A nanobody against a WGR domain-containing protein from Methylobacterium tardum

The surface covered by the nanobody lay where a β-sheet meets a helix in the target, a WGR domain-containing protein from Methylobacterium tardum. Aliphatic and aromatic side chains formed a nonpolar patch there, with charged residues around its rim. All structures and binding effects described here were predicted by computation, and none is an experimental finding.

Target sequence, possibly a single domain of the protein: MQSQCVTYRVLERLDGRFDIEVTGTNGFTVQREGFTSVTEADAALRDLRAALSIRRWHLVPQGGPALA

Starting nanobody: QVQLVESGGGLVQAGGSLRLSCAASGRTSSLYAMGWFRQAPGKEREFVAAIRLSDGTTYYADSVKGRFTISRDNAKNTVYLQMNSLKPEDTAVYYCAASWFRASTYRNELPYAYWGQGTQVTVSS

Computed backbone of the complex, before any changes:
């Protein structure tokens, strides 16, 4: 079974809320929207990383060093 | 956190029917969709069916269209997979999954953060 890398970014909305966008290897995207703070979004990313690691999926920042 | 529990699997003769259930508990208000995947021995896990919780939109793999129906209990966080006209190639472990993400389609695994333990379906000839 091969590991998969999916990328994420955190986007700040005009109303001051934050969204998480995750992109798969084929360019398909999914979103979790409406976090009220960076702290809340960061906590969600930690929980997501743990859940995905059980499935051998690795959550990597978009444009991060792992893409080099 | 969300927990998913499948039930209803078993042994059935070809041409028969089974109904799978998946009960979700925990922070279920955060879910956008629920669905079913299956994995036969030696094969990759494949999409079977899904339902978008906001409006009831359904999605089906081509291999099960017309034979399987996904539905939900409006009062409960439970989805069902009615499987009719079962064939030996439907033999697999069936997994319930739930999407924490909003997506344009729920046919692939990316949206699904939460997964059940699986229930065995065996279709004998």
């Amino acid at each position: 079974m091969q590991s998969q890398c999916v990328t994420y970014r955190v986007l700040e909305r005009l109303d001051g809320r934050f969204d998480i966008e995750v992109t798969g290897t084929n360019g398909f995207t999914v979103q979790r929207e409406g976090f009220t703070s960076v702290t809340e979004a960061d906590a969600a990313l930690r929980d997501l990383r743990a859940a995905l690691s059980i499935r051998r999926w690795h959550l990597v920042p978009q444009g991060g060093p792992a893409l080099a | 956190q969300v927990q998913l529990v499948e039930s209803g699997g078993g042994l059935v003769q070809a041409g028969g029917s089974l109904r799978l259930s998946c009960a979700a508990s925990g922070r279920t208000s955060s879910l956008y969709a629920m669905g079913w995947f299956r994995q036969a021995p030696g094969k990759e896990r494949e999409f079977v069916a899904a339902i978008r919780l906001s409006d009831g939109t359904t999605y089906y793999a081509d291999s099960v269209k017309g034979r399987f129906t996904i539905s939900r209990d409006n009062a409960k966080n439970t989805v069902y997979l009615q499987m009719n006209s079962l064939k030996p190639e439907d033999t697999a472990v069936y997994y319930c999954a739930a999407s924490w993400f909003r997506a344009s389609t729920y046919r692939n695994e990316l949206p699904y953060a939460y997964w059940g333990q699986g229930t065995q379906v065996t279709v004998s000839s």

Residues are numbered sequentially along each chain, without an antibody numbering scheme. The nonpolar patch included target V22, F28, V30, L48 and W57, with R32 and E33 on one side and R55 on another. The starting binder covered it mainly with its third variable loop, CDR3, joined by CDR1 and the framework. Each variant was made from the best design so far, and its edits were carried forward only where stated.

1. With F101->T, the starting design was predicted to remain by far the better binder. In CDR3, F101 had rested against target V22, V30, Q31 and R32 in the sheet and L48 in the helix. Threonine is probably too short and polar to span that space, although the variant could not be placed on the target reliably enough to show its contacts.

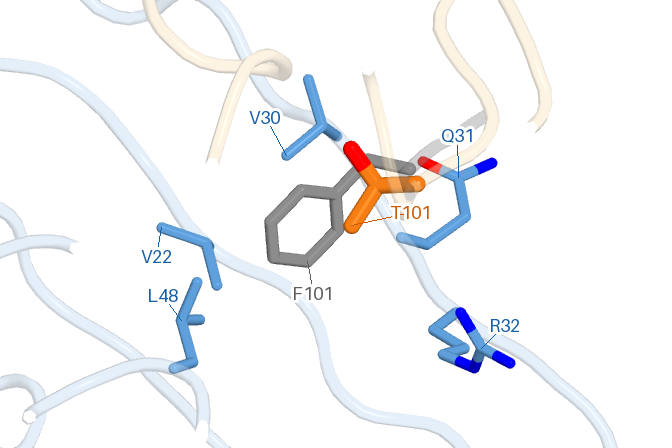
F101->T beside target V22, V30, Q31, R32 and L48, with the old side chain gray, the new one orange and target residues blue. These views use one predicted model apiece and draw its polar contacts as dashes; the discussion ignores those that don't recur across predictions.

2. For A103->L, the model expected binding to fall sharply. This CDR3 alanine had held its methyl group against target F28 and V30, and no dependable arrangement emerged with leucine. A nonpolar surface can accept a larger side chain only where there is room, and here there may have been little.

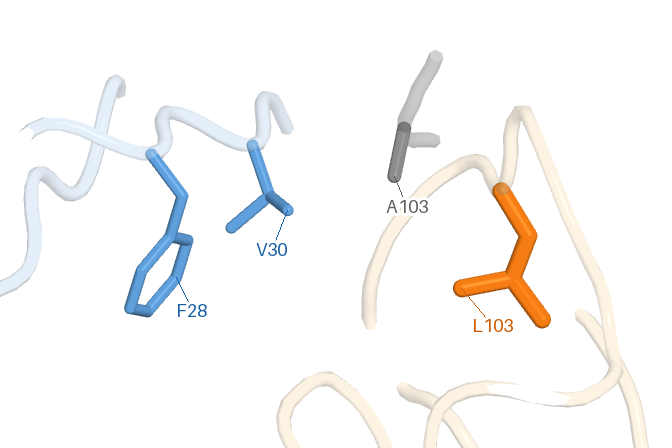
A103->L with target F28 and V30.

3. L110->Q seemed, in the prediction, to hurt binding badly. The CDR3 leucine had nestled among target V6, V22, G24, F28, V30 and W57. The variant's position on the target was uncertain, but a likely cost was burying a polar amide among side chains that offer it few hydrogen bonds.

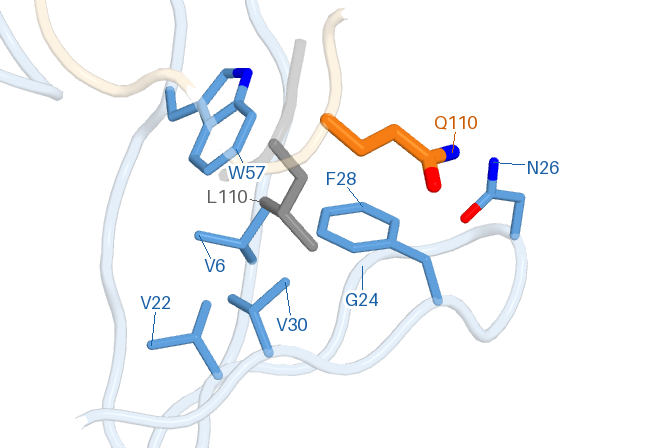
L110->Q among target V6, V22, F28, V30 and W57.

4. After P111->G, predicted binding improved relative to the starting design, and the edit was kept. The CDR3 proline had lain against target F28 and V30, whereas glycine only grazed V30 and L48. Elsewhere, binder R27 gained a salt bridge to target E40, and binder F101 and E109 added contacts with target I20 and R55, respectively. Binder W100 left target F35, and binder W115 left target R55. Freeing the backbone from proline's ring may have let the loop settle more favorably.

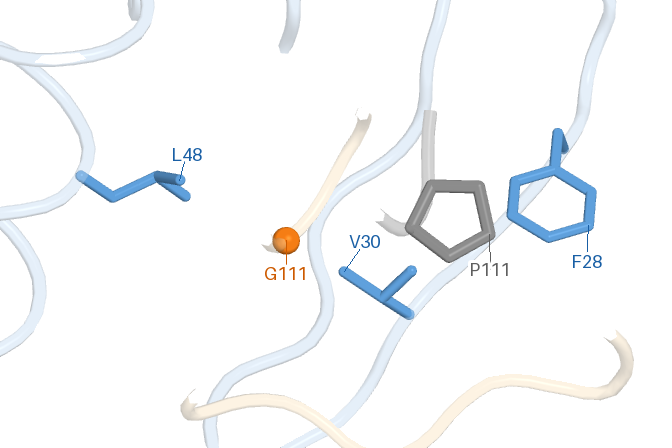
P111->G near target F28, V30 and L48.

5. The pair L110->I and Y114->N left the best design so far well ahead in predicted binding. Leucine had touched target V6, V22, T23, F28 and V30; isoleucine kept V22 and V30 and added W57. Farther along CDR3, Y114 had by now been lying against target D47 and hydrogen-bonding to it, while asparagine found no lasting partner. Either the altered branching or the missing tyrosine could have been responsible.

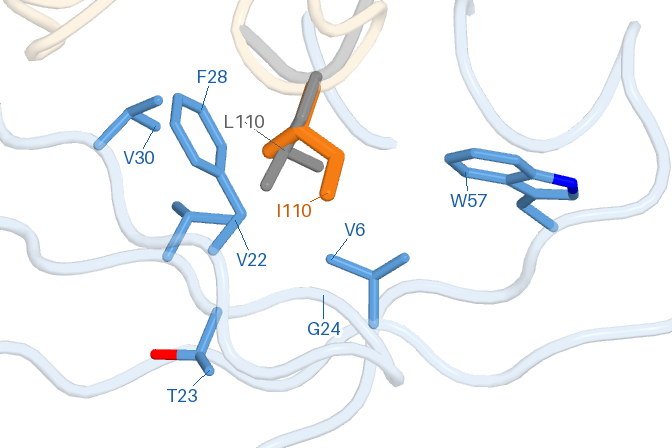
L110->I with target V6, V22, T23, F28, V30 and W57.

6. For A103->L with Y114->N, binding was expected to drop steeply. The edits replaced the alanine next to target F28 and V30 and the tyrosine bonded to target D47, and the resulting complex was too uncertain to interpret. Since A103->L had already done poorly alone, this variant said little about the tyrosine.

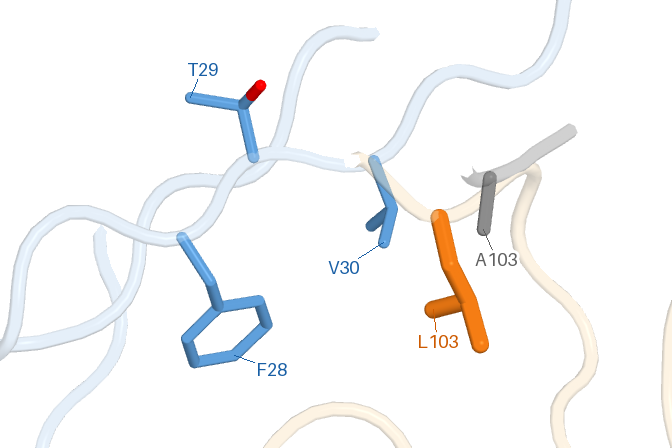
A103->L beside target F28, T29 and V30.

7. Together, S30->M and E109->F appeared to help modelled binding, and both were carried forward. In CDR1, methionine preserved the backbone hydrogen bond to target R32 and replaced serine's other hydrogen bond with packing against that arginine. In CDR3, glutamate's salt bridge to target R55 gave way to a ring lying against target L52, I54, R55 and W57. Binder framework residues R45 and W115 also reached target I54, and R45 gained a backbone hydrogen bond with target R55. Covering more nonpolar surface plausibly outweighed the lost polar bonds, though neither edit was tested alone.

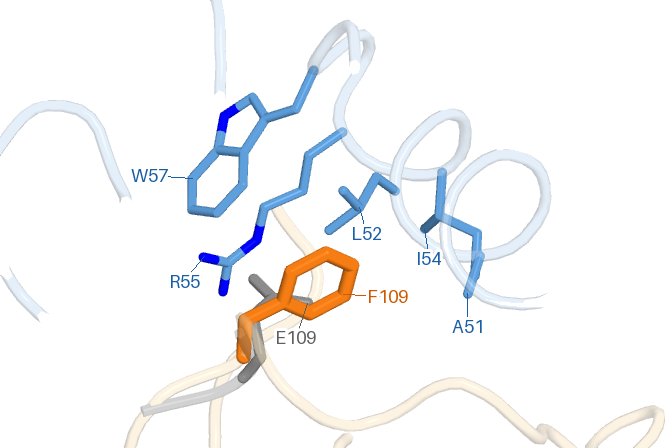
E109->F with target A51, L52, I54, R55 and W57.

8. With R102->Y and F109->D, computed binding deteriorated greatly relative to the best design so far. Tyrosine at CDR3 position 102 retained the hydrogen bond between its backbone and that of target Q31, but lost the salt bridge to target E33. Aspartate paired with target R55 while giving up the ring's contacts with L52, I54 and W57. The new charge pair apparently could not repay the combined losses.

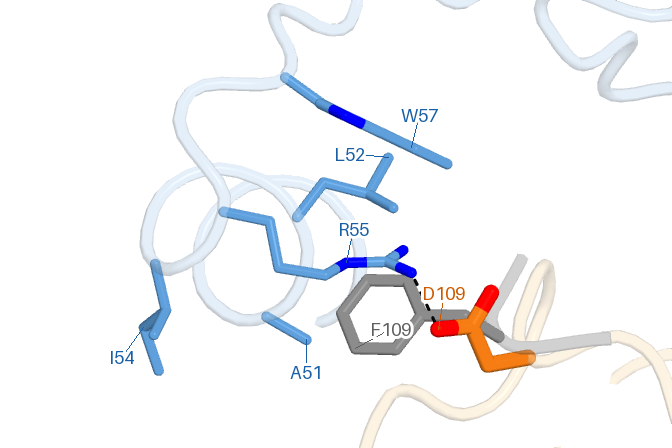
F109->D near target L52, I54, R55 and W57.

9. L110->M produced a variant that the best design so far was predicted to outperform by a wide margin. Leucine had fitted against target V6, V22, F28, V30 and W57, and no trustworthy placement was found with methionine. Both are nonpolar and similar in size, which suggested that leucine's branched shape mattered too.

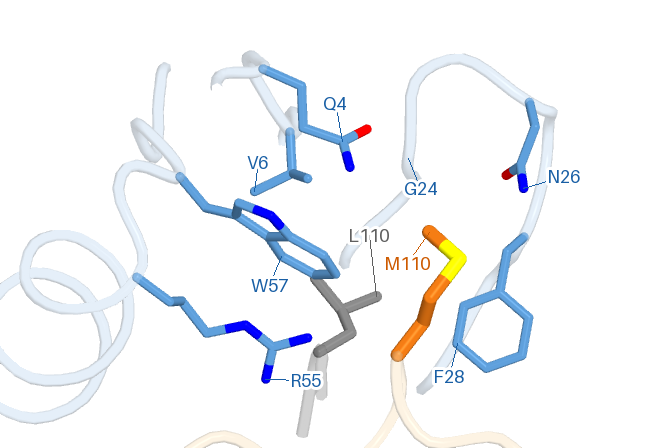
L110->M with target V6, G24, F28, R55 and W57.

10. For M30->L with F109->N, the model anticipated a large fall in binding. Leucine kept the backbone hydrogen bond to target R32 without methionine's packing. Asparagine hydrogen-bonded to target R55 but no longer covered L52, I54 and W57, and the binder's framework lost its hold on target I54. This fitted a preference for a large nonpolar group at binder position 109, although the CDR1 edit may have contributed.

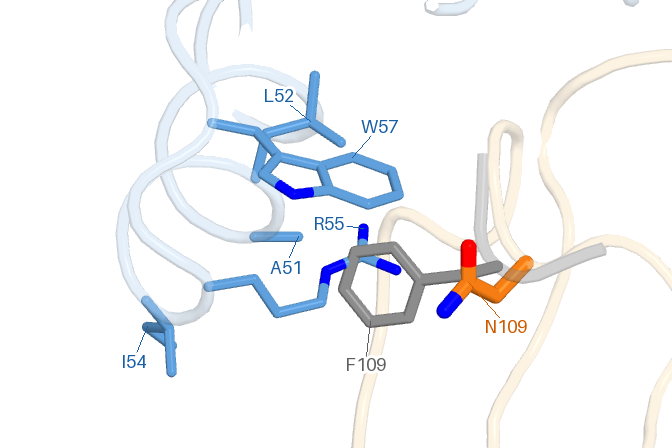
F109->N beside target L52, I54, R55 and W57.

11. R102->L looked severely harmful to predicted binding. Arginine had joined a backbone hydrogen bond to target Q31 with a salt bridge to target E33. Leucine offers the same backbone but no charge, so loss of the salt bridge was a reasonable explanation, though the variant's own contacts could not be established.

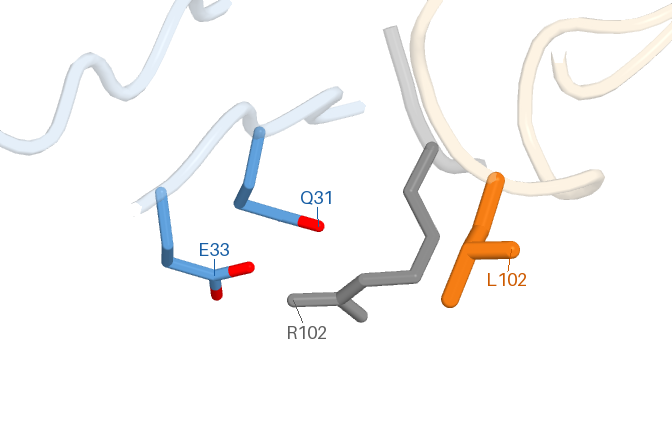
R102->L with target Q31 and E33, the variant superimposed on the earlier design's pose.

12. After L110->M and Y112->D, modelled binding was much poorer than in the best design so far, and the binder's placement was doubtful. The leucine had sat within the target's nonpolar patch, while Y112, also in CDR3, had only brushed target A51. The methionine edit had been damaging by itself, so the effect of the added negative charge remained unknown.

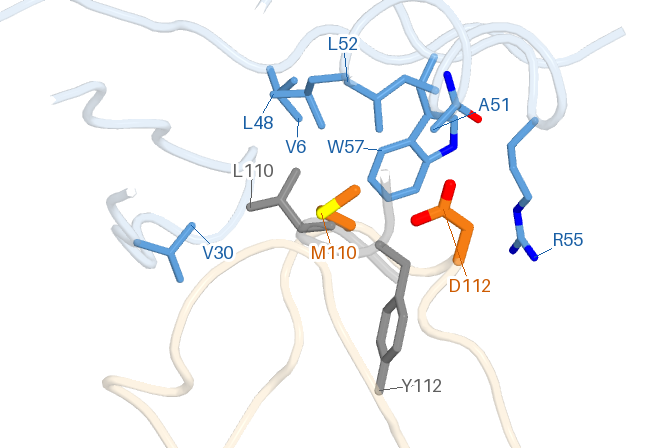
L110->M and Y112->D among target V6, V30, L48, A51, L52 and W57.

13. With F101->W, the variant was predicted to outperform the best design so far, and it took that design's place. Tryptophan retained phenylalanine's contacts with target I20, V30, Q31, R32 and L48 and added V22, A44 and L45, although binder L110 lost touch with target V6. The larger ring probably filled the space between sheet and helix more completely, in keeping with the poor result for the small threonine.

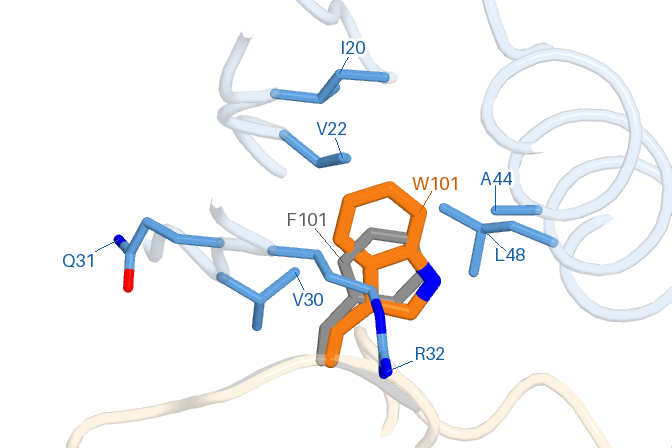
F101->W with target I20, V22, V30, Q31, R32, A44 and L48.

14. For N108->D with Y114->L, binding was expected to decline heavily. Aspartate at CDR3 position 108 still lay against target F28, now placing a charge beside the ring, and leucine lost tyrosine's packing and hydrogen bond with target D47. Binder M30 and W100 also lost their backbone hydrogen bonds to target R32. Either edit might have unsettled the wider interface.

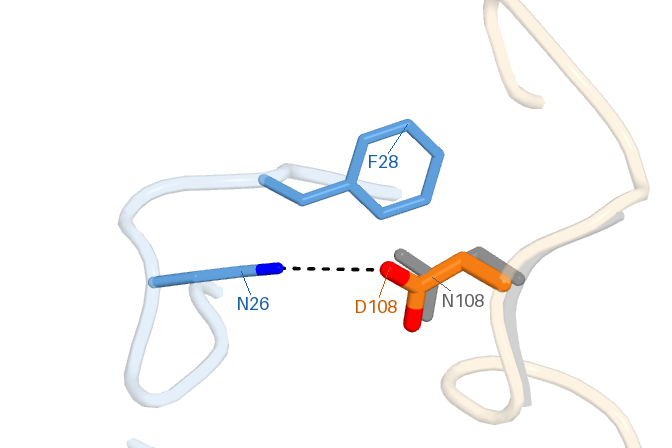
N108->D near target N26 and F28.

15. L110->G seemed to do great damage to computed binding. It removed the side chain that had covered target V22, F28 and V30, and no convincing complex was obtained. Glycine presumably left a hollow over the nonpolar patch and may also have loosened the loop, so its benefit at the neighboring position did not transfer.

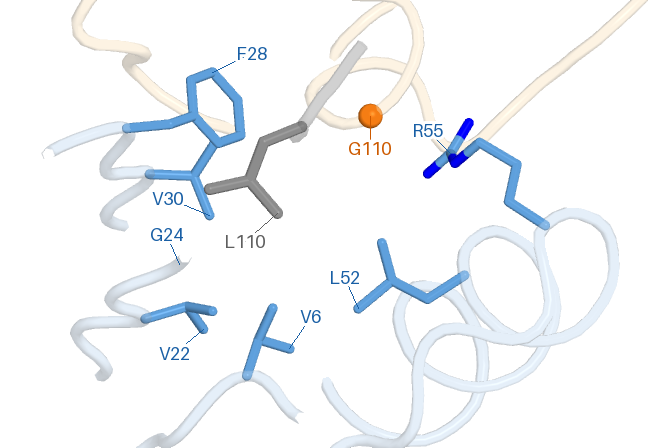
L110->G among target V6, V22, F28, V30 and L52.

16. With M30->S and T105->L, predicted binding worsened markedly against the best design so far. Methionine had leaned on target R32 and the CDR3 threonine on target F28; the new contacts could not be assigned with confidence. Serine had been compatible with earlier complexes, which cast some suspicion on crowding by leucine, but the two effects were not separated.

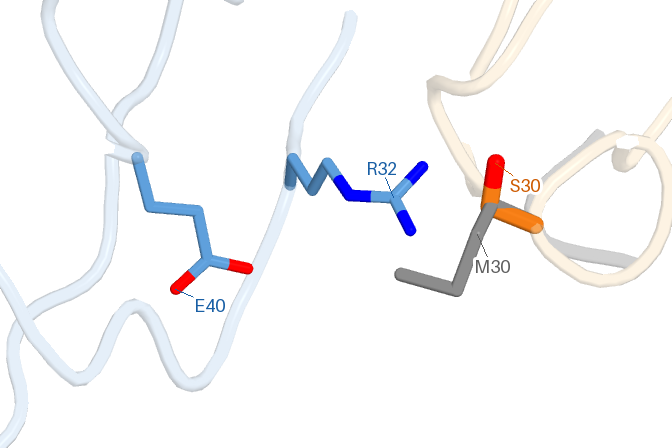
M30->S with target R32 and E40, the variant overlaid on the earlier design's pose.

17. R102->S with F109->I left the best design so far as much the stronger predicted binder. Serine could not reproduce the salt bridge to target E33, and isoleucine lacked the flat ring that had met target L52, I54, R55 and W57. With the binding geometry unresolved and the arginine also gone, isoleucine could not be judged separately.

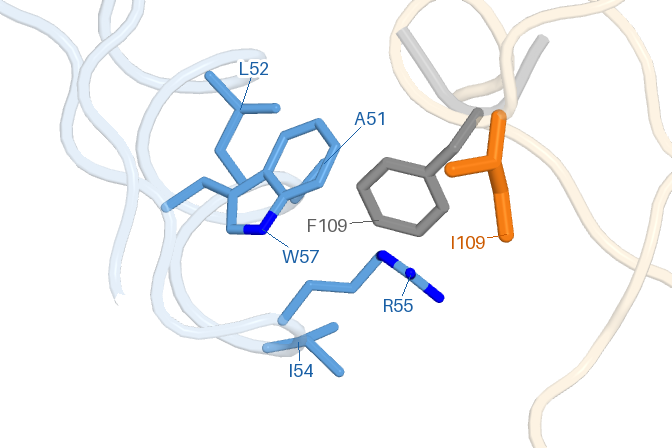
F109->I beside target A51, L52, I54, R55 and W57.

18. For L110->V, the model expected a steep loss of binding. Valine stayed on target F28 and V30 and met L52 and W57, but no longer reached V22. Binder M30 lost its backbone hydrogen bond to target R32, and binder E44 lost a salt bridge to target R56. The shorter side chain may have shifted how the whole nanobody sat.

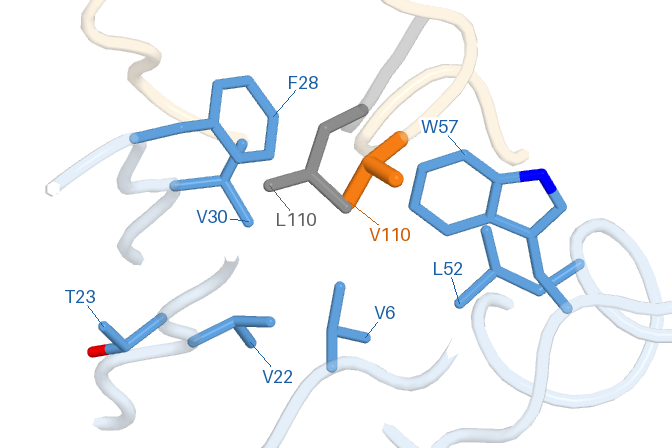
L110->V with target V22, F28, V30, L52 and W57.

19. Y32->T appeared to weaken predicted binding greatly. This CDR1 tyrosine had by then only skimmed target R32, and threonine made no consistent contact. Binder E44 parted from target R56, and binder W101 from target L45. The direct contacts did not explain so large an effect; the tyrosine may have supported the binder's own loops.

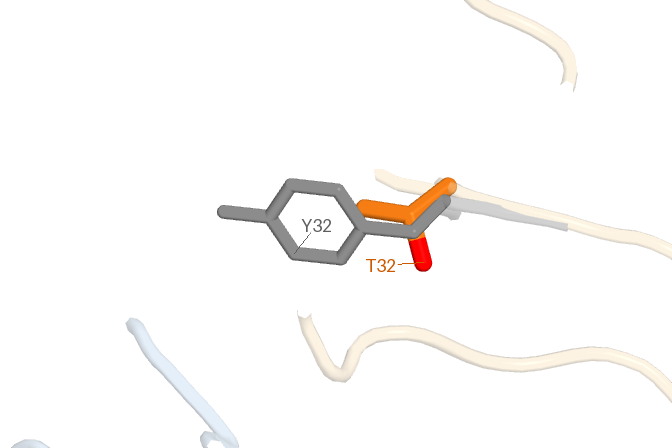
Y32->T with the old binder superimposed on the new pose and no target residue near enough to be drawn.

The best design overall was variant 13, which carried S30->M, F101->W, E109->F and P111->G. It was predicted to bind far better than the starting nanobody, and its interface was modelled with confidence.

Final nanobody: QVQLVESGGGLVQAGGSLRLSCAASGRTSMLYAMGWFRQAPGKEREFVAAIRLSDGTTYYADSVKGRFTISRDNAKNTVYLQMNSLKPEDTAVYYCAASWWRASTYRNFLGYAYWGQGTQVTVSS

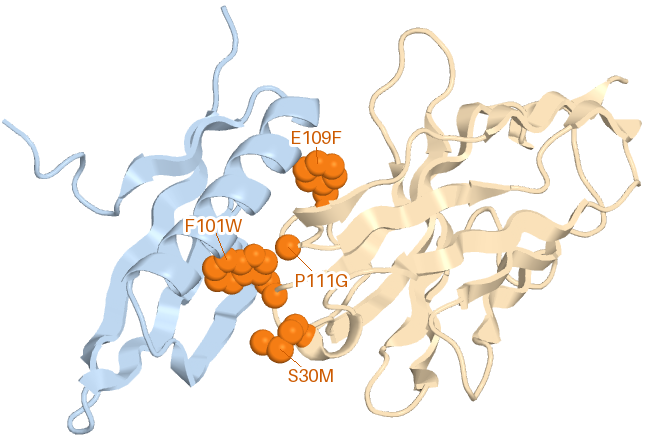
The final complex, with the target pale blue, the binder pale orange and the side chains that differ from the start as orange spheres.

Against this target, the predictions favored a CDR3 that covered the nonpolar patch with closely fitted side chains. Binder position 101 did best with tryptophan, spanning sheet and helix. Position 110 favored leucine over target V22, F28 and V30, since glutamine, methionine, glycine and valine each fared far worse as single edits. Glycine was preferred to proline at 111. Phenylalanine at 109, against target L52, I54, R55 and W57, and methionine at 30, against target R32, were favored as a pair.

At the rim, the predictions favored keeping binder R102 opposite target E33 and, on evidence from paired edits only, binder Y114 opposite target D47. They argued against enlarging binder A103 to leucine and, less conclusively, against small polar residues at 109. They also counseled against trimming binder Y32, even though it scarcely met the target.